A nanobody for an SDR family oxidoreductase, worked edit by edit

The target is an SDR family oxidoreductase, or possibly one domain of it. The site combines helices bearing Trp192, Val199, Arg202, Val203 and Arg206 with loops around Gly93 to Glu97, His151 and Pro186. The binder is a nanobody, numbered sequentially along its chain. Structures and binding effects here are all computed, so experiments might show something different.

Target sequence: MKRHHTRPLAVVTGGSRGIGRAFVLEATRRGYDVVFTYRSREADAASTVELAAALGGEAESVRADLEDFEGVQAVASAARARGHASLLVNNAGIGEEFTLEALTRDAWERSVAINLTAPTFLAKELKADLVSQRGAILNVSSDGGVAGSLHGAAYGATKAGLIGLTKTLARELAPDVRCNAIAPGPVATEMWLAIDPAVQERVMEREMPLKRIAQPEDIARAGLDISSWPDASGIVVLLDGGRIM
Starting binder sequence: QVQLVESGGGLVQTGDSLRLSCAASGRNVSLFELGWFRQAPGKERELVAAISWDGGSTYYADFAKGRFTISRDNAKNMLYLRMSSLKPEDTAVYYCAAIHIRITPRGFDVELYWGQGTQVTVSS

Computed backbone of the complex, before any changes:
């Protein structure tokens, strides 16, 4: 980007912590202004804004419940108020665990609304801007969407649905917009970081072919790299340390 | 909900053998991986050995290979560590642990229980 041009704009869902925060910060490092969503963690969202400012960038948080269309509209409106989005990162999601017997219609519908419906309609709301900017969409799926989920039908089905959505939008929005997915496996959470280090080492030795757990920053860097590749559209990249193939 | 009680520690001489025991109790403990960890004064806690829930798979730290043997008896809910050819470097508090790993969306959830520890001291 030339110094005198308007900074590109990225939209990131679920940016208050974890992988979503890492996406906000990595986009900031790459020169994007960022609009990101959070649902309930206001202090964490404020911290993400401060961290982006410390990197010399601008990030705006938007409180949005992506279960509701009004939440999708709020994100799109905030993005339009700042400029024309050139990157959409659909990262927000829920992973409520239910056996098939325990699964309720409400839990199913909530999972679909947040994990699959919101990415779809946010892409629709931002389509004109993404086309005009010759931009990209990145969908954060899961290794459970590729190989089947241990966390139940709603998570597995919606994360697999994101793969289908990725390929569909890649075809429909060509040549102007590229659309790709990443499929992370286990990532270091705050819960993971609190575990005794000797136990962490045992878990990685037992569970991870690469003998390491993925860091949120590594996932974000890979996702934004993939989003910059001019010949990548409709691909799904596993980032799971070799756990599935 | 899982309780672990170690026994069998004590003072021994270099070259001696010692058997540690861990009595495990609680909900579904037979489904857990069980392990021995140790912590020497001023050192980080480290894995010694682990054994799968069914006893079919074992893991040993490099320093333990060839000298230590882990085993479990699910009928009695007992975990054992037979230590032979003991060295002063093996002096530590030895802990029994019960580990259950669940893969969550984007992470690991580790259910972890510790015993109180038993002192092993190996003199020259």
């Amino acid at each position: 980007m030339k110094r005198h041009h308007t900074r590109p704009l990225a939209v990131v869902t679920g940016g208050s912590r974890g992988i979503g925060r890492a996406f906000v910060l990595e986009a900031t490092r790459r020169g994007y202004d960022v609009v990101f969503t959070y649902r309930s963690r206001e202090a964490d969202a404020a911290s993400t804004v401060e961290l982006a400012a410390a990197l010399g960038g601008e990030a705006e948080s938007v409180r949005a419940d992506l279960e509701d269309f009004e939440g999708v509209q709020a994100v799109a409106s905030a993005a339009r108020a700042r400029g024309h989005a050139s990157l959409l990162v659909n990262n927000a999601g829920i992973g409520e665990e239910f056996t098939l017997e325990a699964l309720t219609r409400d839990a199913w519908e909530r999972s679909v609304a947040i994990n699959l419906t919101a990415p779809t309609f946010l892409a629709k709301e931002l389509k004109a801007d993404l086309v005009s900017q010759r931009g990209a969409i990145l969908n954060v799926s899961s290794d459970g969407g590729v190989a089947g989920s241990l966390h139940g039908a709603a998570y597995g089905a919606t994360k697999a649905g994101l793969i289908g959505l990725t390929k569909t939008l890649a075809r429909e929005l060509a040549p102007d917009v590229r659309c790709n997915a990443i499929a992370p496996g286990p990532v270091a959470t705050e819960m993971w970081l609190a575990i005794d280090p000797a136990v962490q080492e045992r878990v990685m030795e037992r569970e991870m072919p690469l003998k390491r757990i993925a860091q949120p920053e590594d996932i974000a860097r890979a996702g934004l790299d993939i989003s910059s590749w001019p010949d990548a559209s409709g691909i799904v990249v596993l980032l799971d340390g070799g756990r599935i193939m | 909900q899982v309780q672990l009680v170690e026994s069998g520690g004590g003072l021994v001489q270099t070259g001696d053998s010692l058997r540690l025991s861990c009595a495990a109790s609680g909900r579904n403990v037979s489904l857990f991986e069980l392990g021995w960890f140790r912590q020497a004064p001023g050192k980080e806690r480290e894995l010694v050995a682990a054994i799968s829930w069914d006893g079919g798979s074992t893991y040993y730290a490099d320093f333990a290979k060839g000298r230590f043997t882990i085993s479990r008896d699910n009928a009695k809910n007992m975990l054992y560590l037979r230590m032979s050819s003991l060295k002063p470097e093996d002096t530590a508090v030895y802990y029994c642990a019960a580990i259950h790993i669940r893969i969550t969306p984007r992470g690991f959830d580790v259910e972890l229980y510790w015993g109180q520890g038993t002192q092993v001291t190996v003199s020259s």

The starting design is the first running best. Each variant is made from the running best of its moment and compared with it.

1. Problem: Identify the impact of Ile103 to Gln plus Val110 to Ser on the predicted binding strength of this binder. Solution: Predicted binding strength decreases, by a wide margin, and the running best stays. Both residues sit in CDR3. Ile103 rests on the target's His151 and bonds to it through its backbone, while Val110 covers Ile195. The variant yields no reliable pose. Swapping two greasy side chains for polar ones may cost packing, though the pair hides which edit matters more.

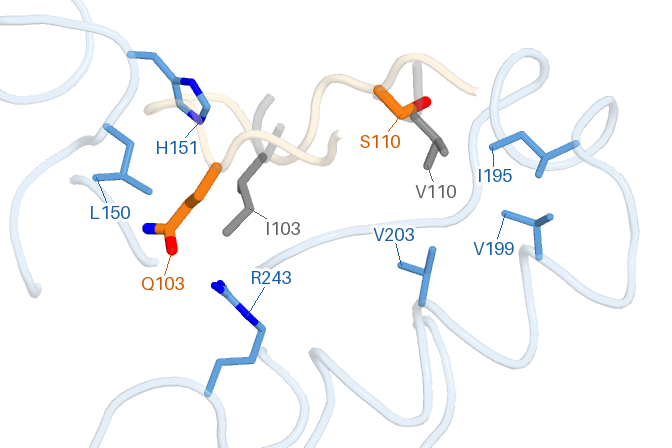
Ile103 to Gln and Val110 to Ser, laid onto the earlier pose (old side chains gray, new ones orange, target residues blue), near His151, Ile195 and Val199. Throughout, dashed lines are the polar contacts of just the one model drawn; some don't hold up in repeat predictions, and the text doesn't count them.

2. Problem: Rate Thr104 to Gly together with Gly107 to Asp as positive, negative, or null for predicted affinity. Solution: Negative, most likely, and strongly so; neither edit is kept. In CDR3 of the running best, Thr104 only grazes the target's Glu97 and His151, and Gly107 only grazes Pro186 and Val187. The variant's placement cannot be trusted. Asp brings charge and bulk beside two greasy target residues, a possible but unisolated cause.

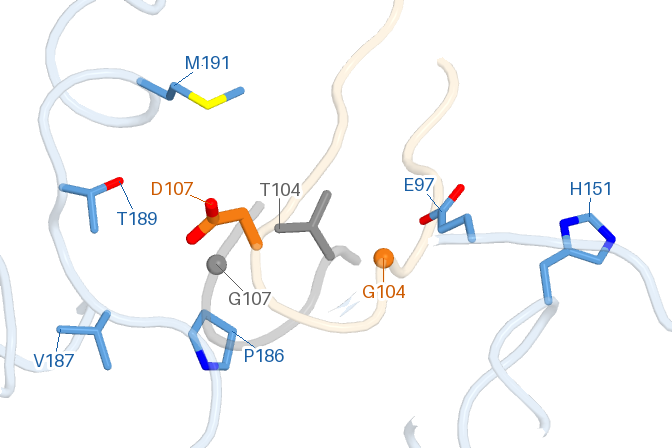
Gly107 to Asp and Thr104 to Gly, with the target's Glu97, His151, Pro186 and Val187.

3. Problem: Is predicted binding gained or reduced with Glu33 to Asp and Pro105 to Gln? Solution: Reduced, and heavily, according to the model; the running best is unchanged. Glu33, in CDR1, forms salt bridges with the target's Arg202 and Arg206. Pro105, in CDR3, lies against Gly95, His151 and Tyr155. No dependable pose remains to show what replaces these contacts. Asp keeps the charge but is shorter, so it may reach the arginines less well.

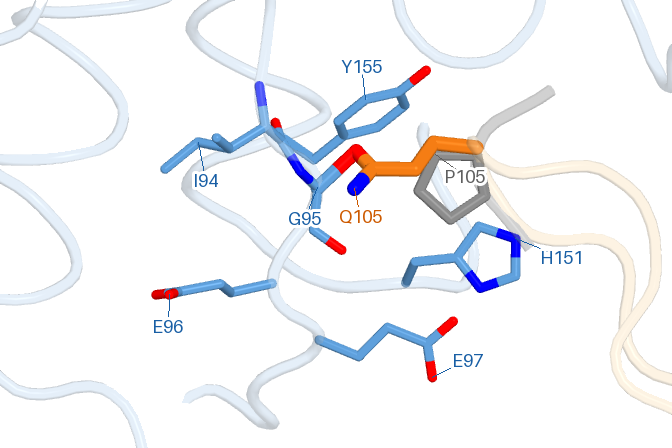
Pro105 to Gln, with the target's Gly95, Glu97, His151 and Tyr155.

4. Problem: Will Arg106 to Leu with Leu112 to Pro let the binder engage the target more strongly? Solution: No, far less strongly, by prediction, and both edits are dropped. These are CDR3 positions. Arg106 makes only slight contact with the target's Val187 and Thr189, whereas Leu112 packs against Val199. The variant's pose is too uncertain to read. Pro is smaller and more rigid than Leu, which may weaken the cover over Val199.

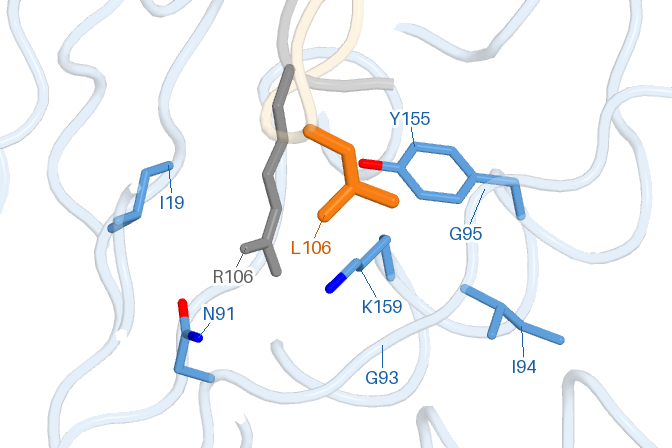
Arg106 to Leu, with the target's Asn91, Gly93, Tyr155 and Lys159.

5. Problem: I'd be much obliged if you could tell me whether Glu33 to Asp, combined with Thr104 to Gly, improves the predicted affinity of this binder for the target. Solution: No, predicted affinity drops sharply, and the running best stands. Glu33 again stands to lose its salt bridges with the target's Arg202 and Arg206, while Thr104 has little contact to lose. The model gives no firm pose. The shorter acid is a plausible culprit, but this pair cannot prove it.

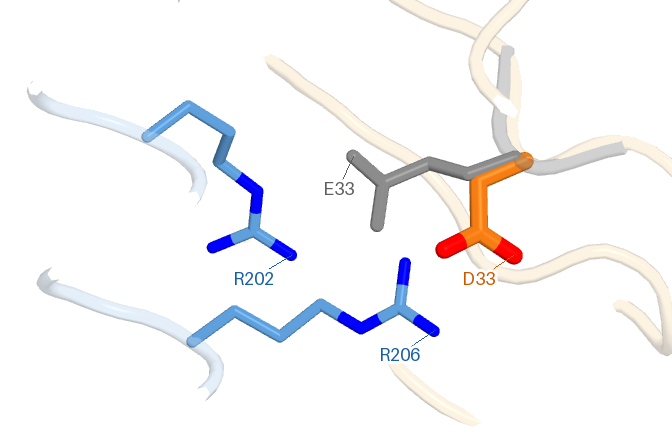
Glu33 to Asp, laid onto the earlier pose, with the target's Arg202 and Arg206.

6. Problem: Identify the impact of Ala50 to Ser and Ile103 to Val on the predicted binding strength of this binder. Solution: Predicted binding strength decreases greatly, so neither edit is carried forward. Ala50, in CDR2, touches the target's Arg202; Ile103 covers His151 and holds it with a backbone hydrogen bond. Both edits are small, yet the pose is lost to confidence. Val is shorter than Ile and may fill less space, but the contacts do not really explain so large a fall.

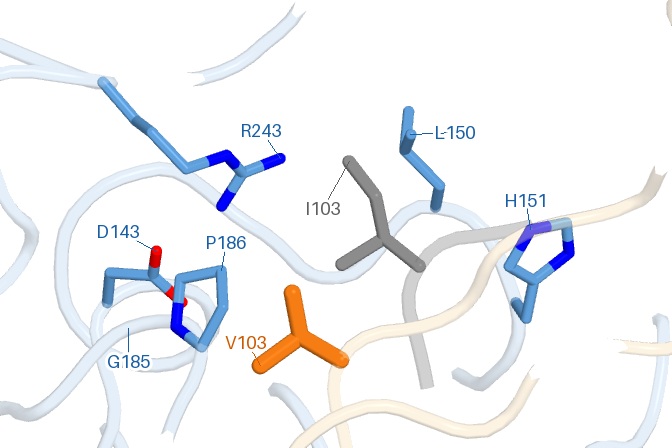
Ile103 to Val, with the target's Asp143, His151, Pro186 and Arg243.

7. Problem: Rate Tyr59 to Ile with Phe108 to Tyr as positive, negative, or null for predicted affinity. Solution: Negative, most likely, and by a large amount; the running best remains. Tyr59, in CDR2, lies on the target's Arg202 and Glu205. Phe108, in CDR3, fills a broad patch formed by Pro186, Trp192, Val203, Glu207, Met208 and Ile213. The variant has no trustworthy pose. One edit removes an aromatic ring and the other adds a polar hydroxyl to a mostly greasy patch; either may hurt.

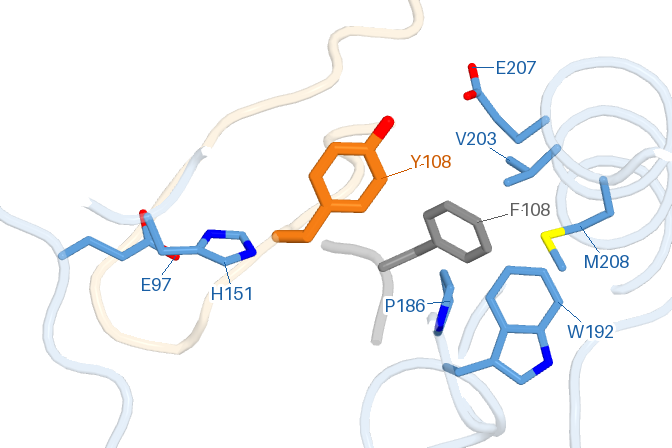
Phe108 to Tyr, laid onto the earlier pose, with the target's Pro186, Trp192, Val203 and Met208.

8. Problem: Is predicted binding gained or reduced with Ile101 to Val and Thr104 to Gly? Solution: Gained, the model suggests, and both edits enter the running best. Val101, in CDR3, keeps Ile101's contacts with the target's Val203, Arg206 and Glu207. Gly104 replaces a glancing touch with a backbone hydrogen bond to His151. Elsewhere, Glu33 now also packs on Arg206 and Ile99 on Val199, although Arg106 comes near the like-charged Arg17. The new hydrogen bond may help, but the edits are not separated.

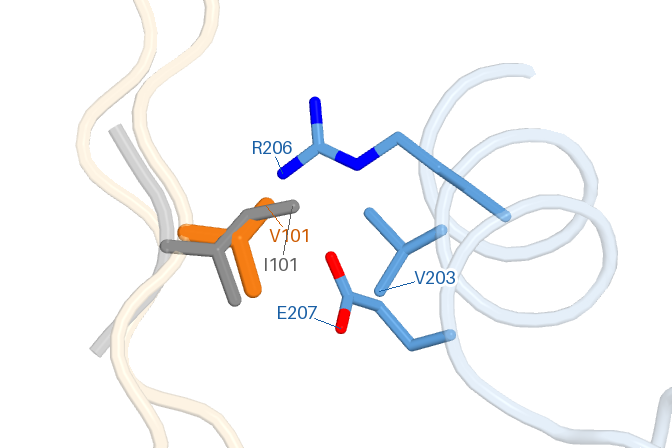
Ile101 to Val, with the target's Val203, Arg206 and Glu207.

9. Problem: Will Ile103 to Gln with Val110 to Tyr let the binder engage the target more strongly? Solution: No, much less strongly, by prediction, and the running best holds. There, Ile103 keeps its backbone bond to the target's His151 but now packs on Arg243, and Val110 still covers Ile195. The variant gives no pose worth interpreting. Tyr is much larger than Val and may not fit over Ile195, while Gln again replaces a greasy side chain with a polar one.

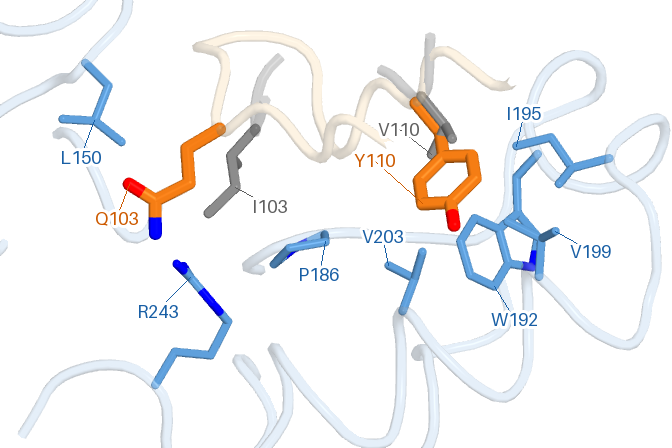
Ile103 to Gln and Val110 to Tyr, laid onto the earlier pose, with the target's Trp192, Ile195, Val199 and Arg243.

10. Problem: I'd be much obliged if you could tell me whether Glu33 to Asp, alongside Leu112 to Asn, improves the predicted affinity of this binder. Solution: No, predicted affinity drops steeply, and both edits are discarded. Glu33 holds the target's Arg202 and Arg206 by salt bridges, and Leu112 packs on Val199. The variant's pose is unreliable. Asn puts a polar group against greasy Val199, a likely poor match, though the shorter Asp33 may share the blame.

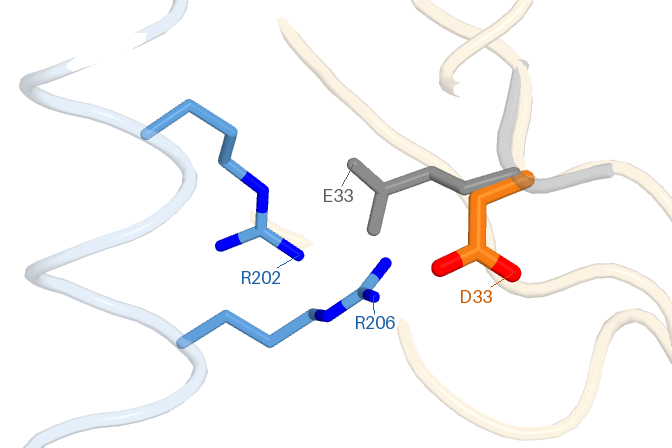
Glu33 to Asp, laid onto the earlier pose, with the target's Arg202 and Arg206.

11. Problem: Identify the impact of Arg106 to Ser and Asp109 to Glu on the predicted binding strength of this binder. Solution: Predicted binding strength decreases clearly, though less drastically than a collapse, and the running best stays. Ser106 escapes the like charge of the target's Arg17 but only skims Val187 and Thr189. Asp109 has no steady contact, whereas Glu109 comes close to Glu97. Repulsion between those two acids may contribute.

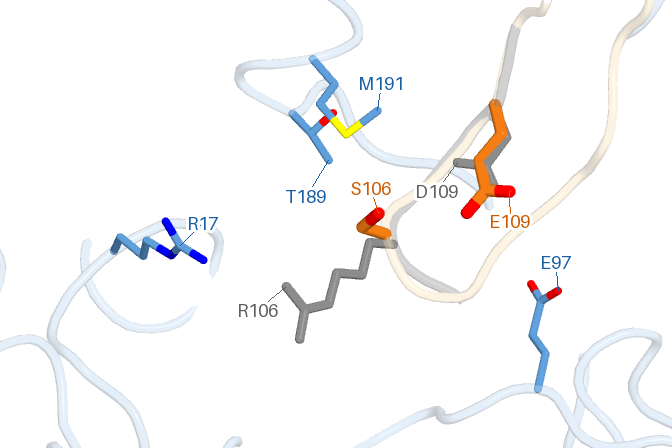
Arg106 to Ser and Asp109 to Glu, with the target's Arg17, Glu97 and Thr189.

12. Problem: Rate Tyr59 to Asp plus Pro105 to Leu as positive, negative, or null for predicted affinity. Solution: Negative, most likely, and severely so; neither edit is kept. Asp59 gains salt bridges with the target's Arg202 and Arg206 but loses Glu205. Leu105 holds Tyr155, partly through a backbone hydrogen bond, yet gives up Gly95, Glu97 and His151. The pose shifts: Val110 reaches Trp192, while Glu33 and Val101 lose packing on Arg206, and Val101 also leaves Glu207. The added charge pairing apparently does not repay the lost packing.

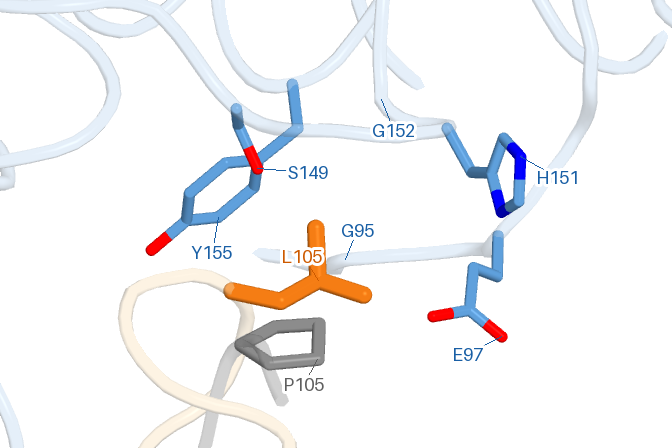
Pro105 to Leu, with the target's Gly95, Glu97, His151 and Tyr155.

13. Problem: Is predicted binding gained or reduced with Tyr59 to Glu and Pro105 to Tyr? Solution: Reduced, by a large predicted margin, so the running best is retained. Glu59 forms a salt bridge with the target's Arg202 but loses Tyr59's packing there and on Glu205. Tyr105 packs on Gly93, Ile94, Gly95 and Tyr155, its side chain bonds to the backbone of Gly93, and its own backbone bonds to Tyr155. Meanwhile Glu33 and Val101 lose packing on Arg206, and Ile99 loses Val199. Losing the aromatic ring at 59 may outweigh the gains at 105.

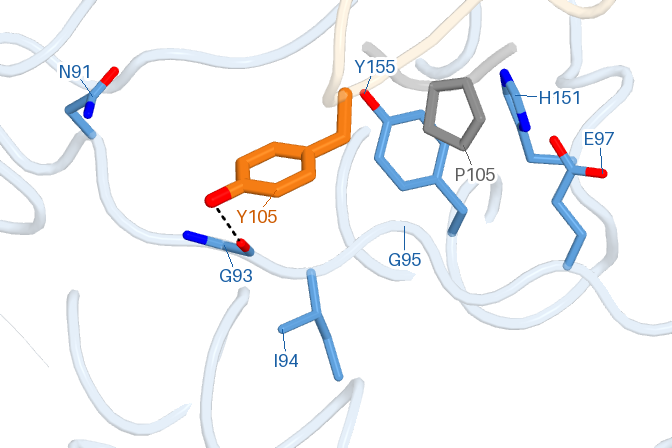
Pro105 to Tyr, with the target's Gly93, Ile94, Gly95 and Tyr155.

14. Problem: Will Arg102 to His with Pro105 to Asn let the binder engage the target more strongly? Solution: No, less strongly, by a plain predicted margin, and both edits are left behind. Arg102, in CDR3, has a salt bridge with the target's Glu97; His102 packs on His151 instead. Asn105 keeps Tyr155 but loses Gly95, Glu97 and His151. The lost charge pairing and the thinner packing may both count.

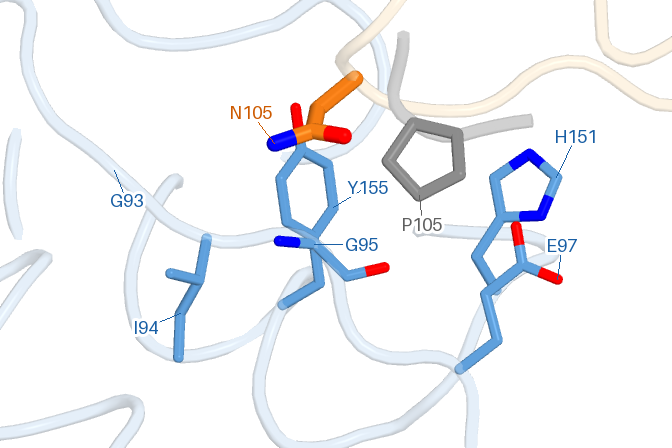
Pro105 to Asn, with the target's Gly95, Glu97, His151 and Tyr155.

15. Problem: I'd be much obliged if you could tell me whether Ile103 to Lys, together with Pro105 to Tyr, improves the predicted affinity of this binder. Solution: Yes, predicted affinity improves, and both edits join the running best. Lys103 trades contacts with the target's His151 and Arg243 for a salt bridge with Asp143 and packing on Pro186. Tyr105 leaves Glu97 and His151, packs on Gly93, Ile94, Gly95 and Tyr155, and bonds through its side chain to the backbone of Gly93. Arg106 gains hydrogen bonds to Asn91, moving from Arg17's like charge to that of Lys159. The opposite charges of Lys103 and Asp143 are a likely help, though the pair shares the credit.

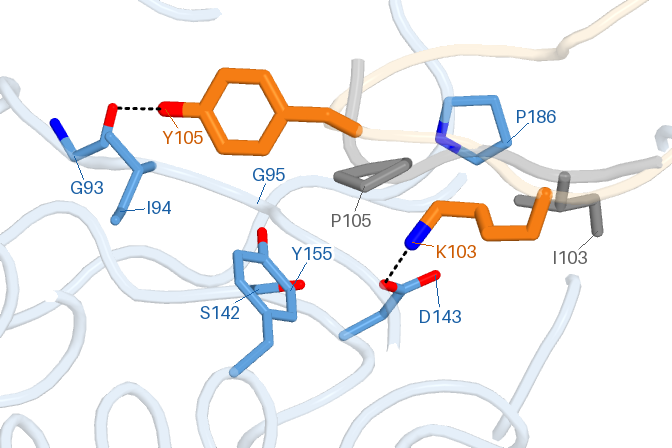
Pro105 to Tyr and Ile103 to Lys, with the target's Gly93, Asp143, Tyr155 and Pro186.

The overall best is this last variant, carrying Val101, Lys103, Gly104 and Tyr105. It is predicted to bind far better than the starting design.

Final binder sequence: QVQLVESGGGLVQTGDSLRLSCAASGRNVSLFELGWFRQAPGKERELVAAISWDGGSTYYADFAKGRFTISRDNAKNMLYLRMSSLKPEDTAVYYCAAIHVRKGYRGFDVELYWGQGTQVTVSS

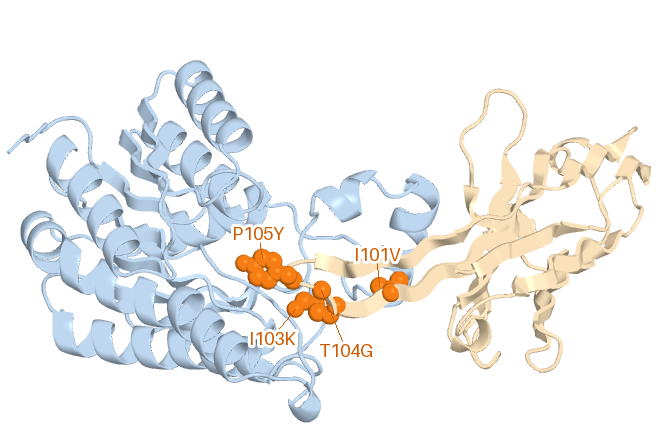
The whole final complex, target pale blue and binder pale orange, with side chains that differ from the start as orange spheres.

What does this target want from a binder? The predictions favor an acid at 33 long enough to hold the target's Arg202 and Arg206: Asp33 fails in all three pairs that include it, though never alone. They favor an aromatic Tyr59 over Ile, Asp or Glu, and greasy side chains at 101, 108, 110 and 112, facing Val203, the Trp192 patch, Ile195 and Val199. Phe108 covers the most ground; its one tested replacement, Tyr, came with another edit.

At 103, Lys suits Asp143, whereas Gln and Val appear only in losing pairs. At 105, Tyr suits the Gly93 to Gly95 loop and Tyr155, but it wins only beside Lys103 and with Tyr59 intact. Gly is tolerated at 104, and Arg106 can reach Asn91. Arg45 pairs with Asp196, and Phe37, Leu47 and Trp114 add framework packing; none of these was varied. The predictions advise against acids near Glu97, polar groups against Val199, and trading Tyr59 for charge.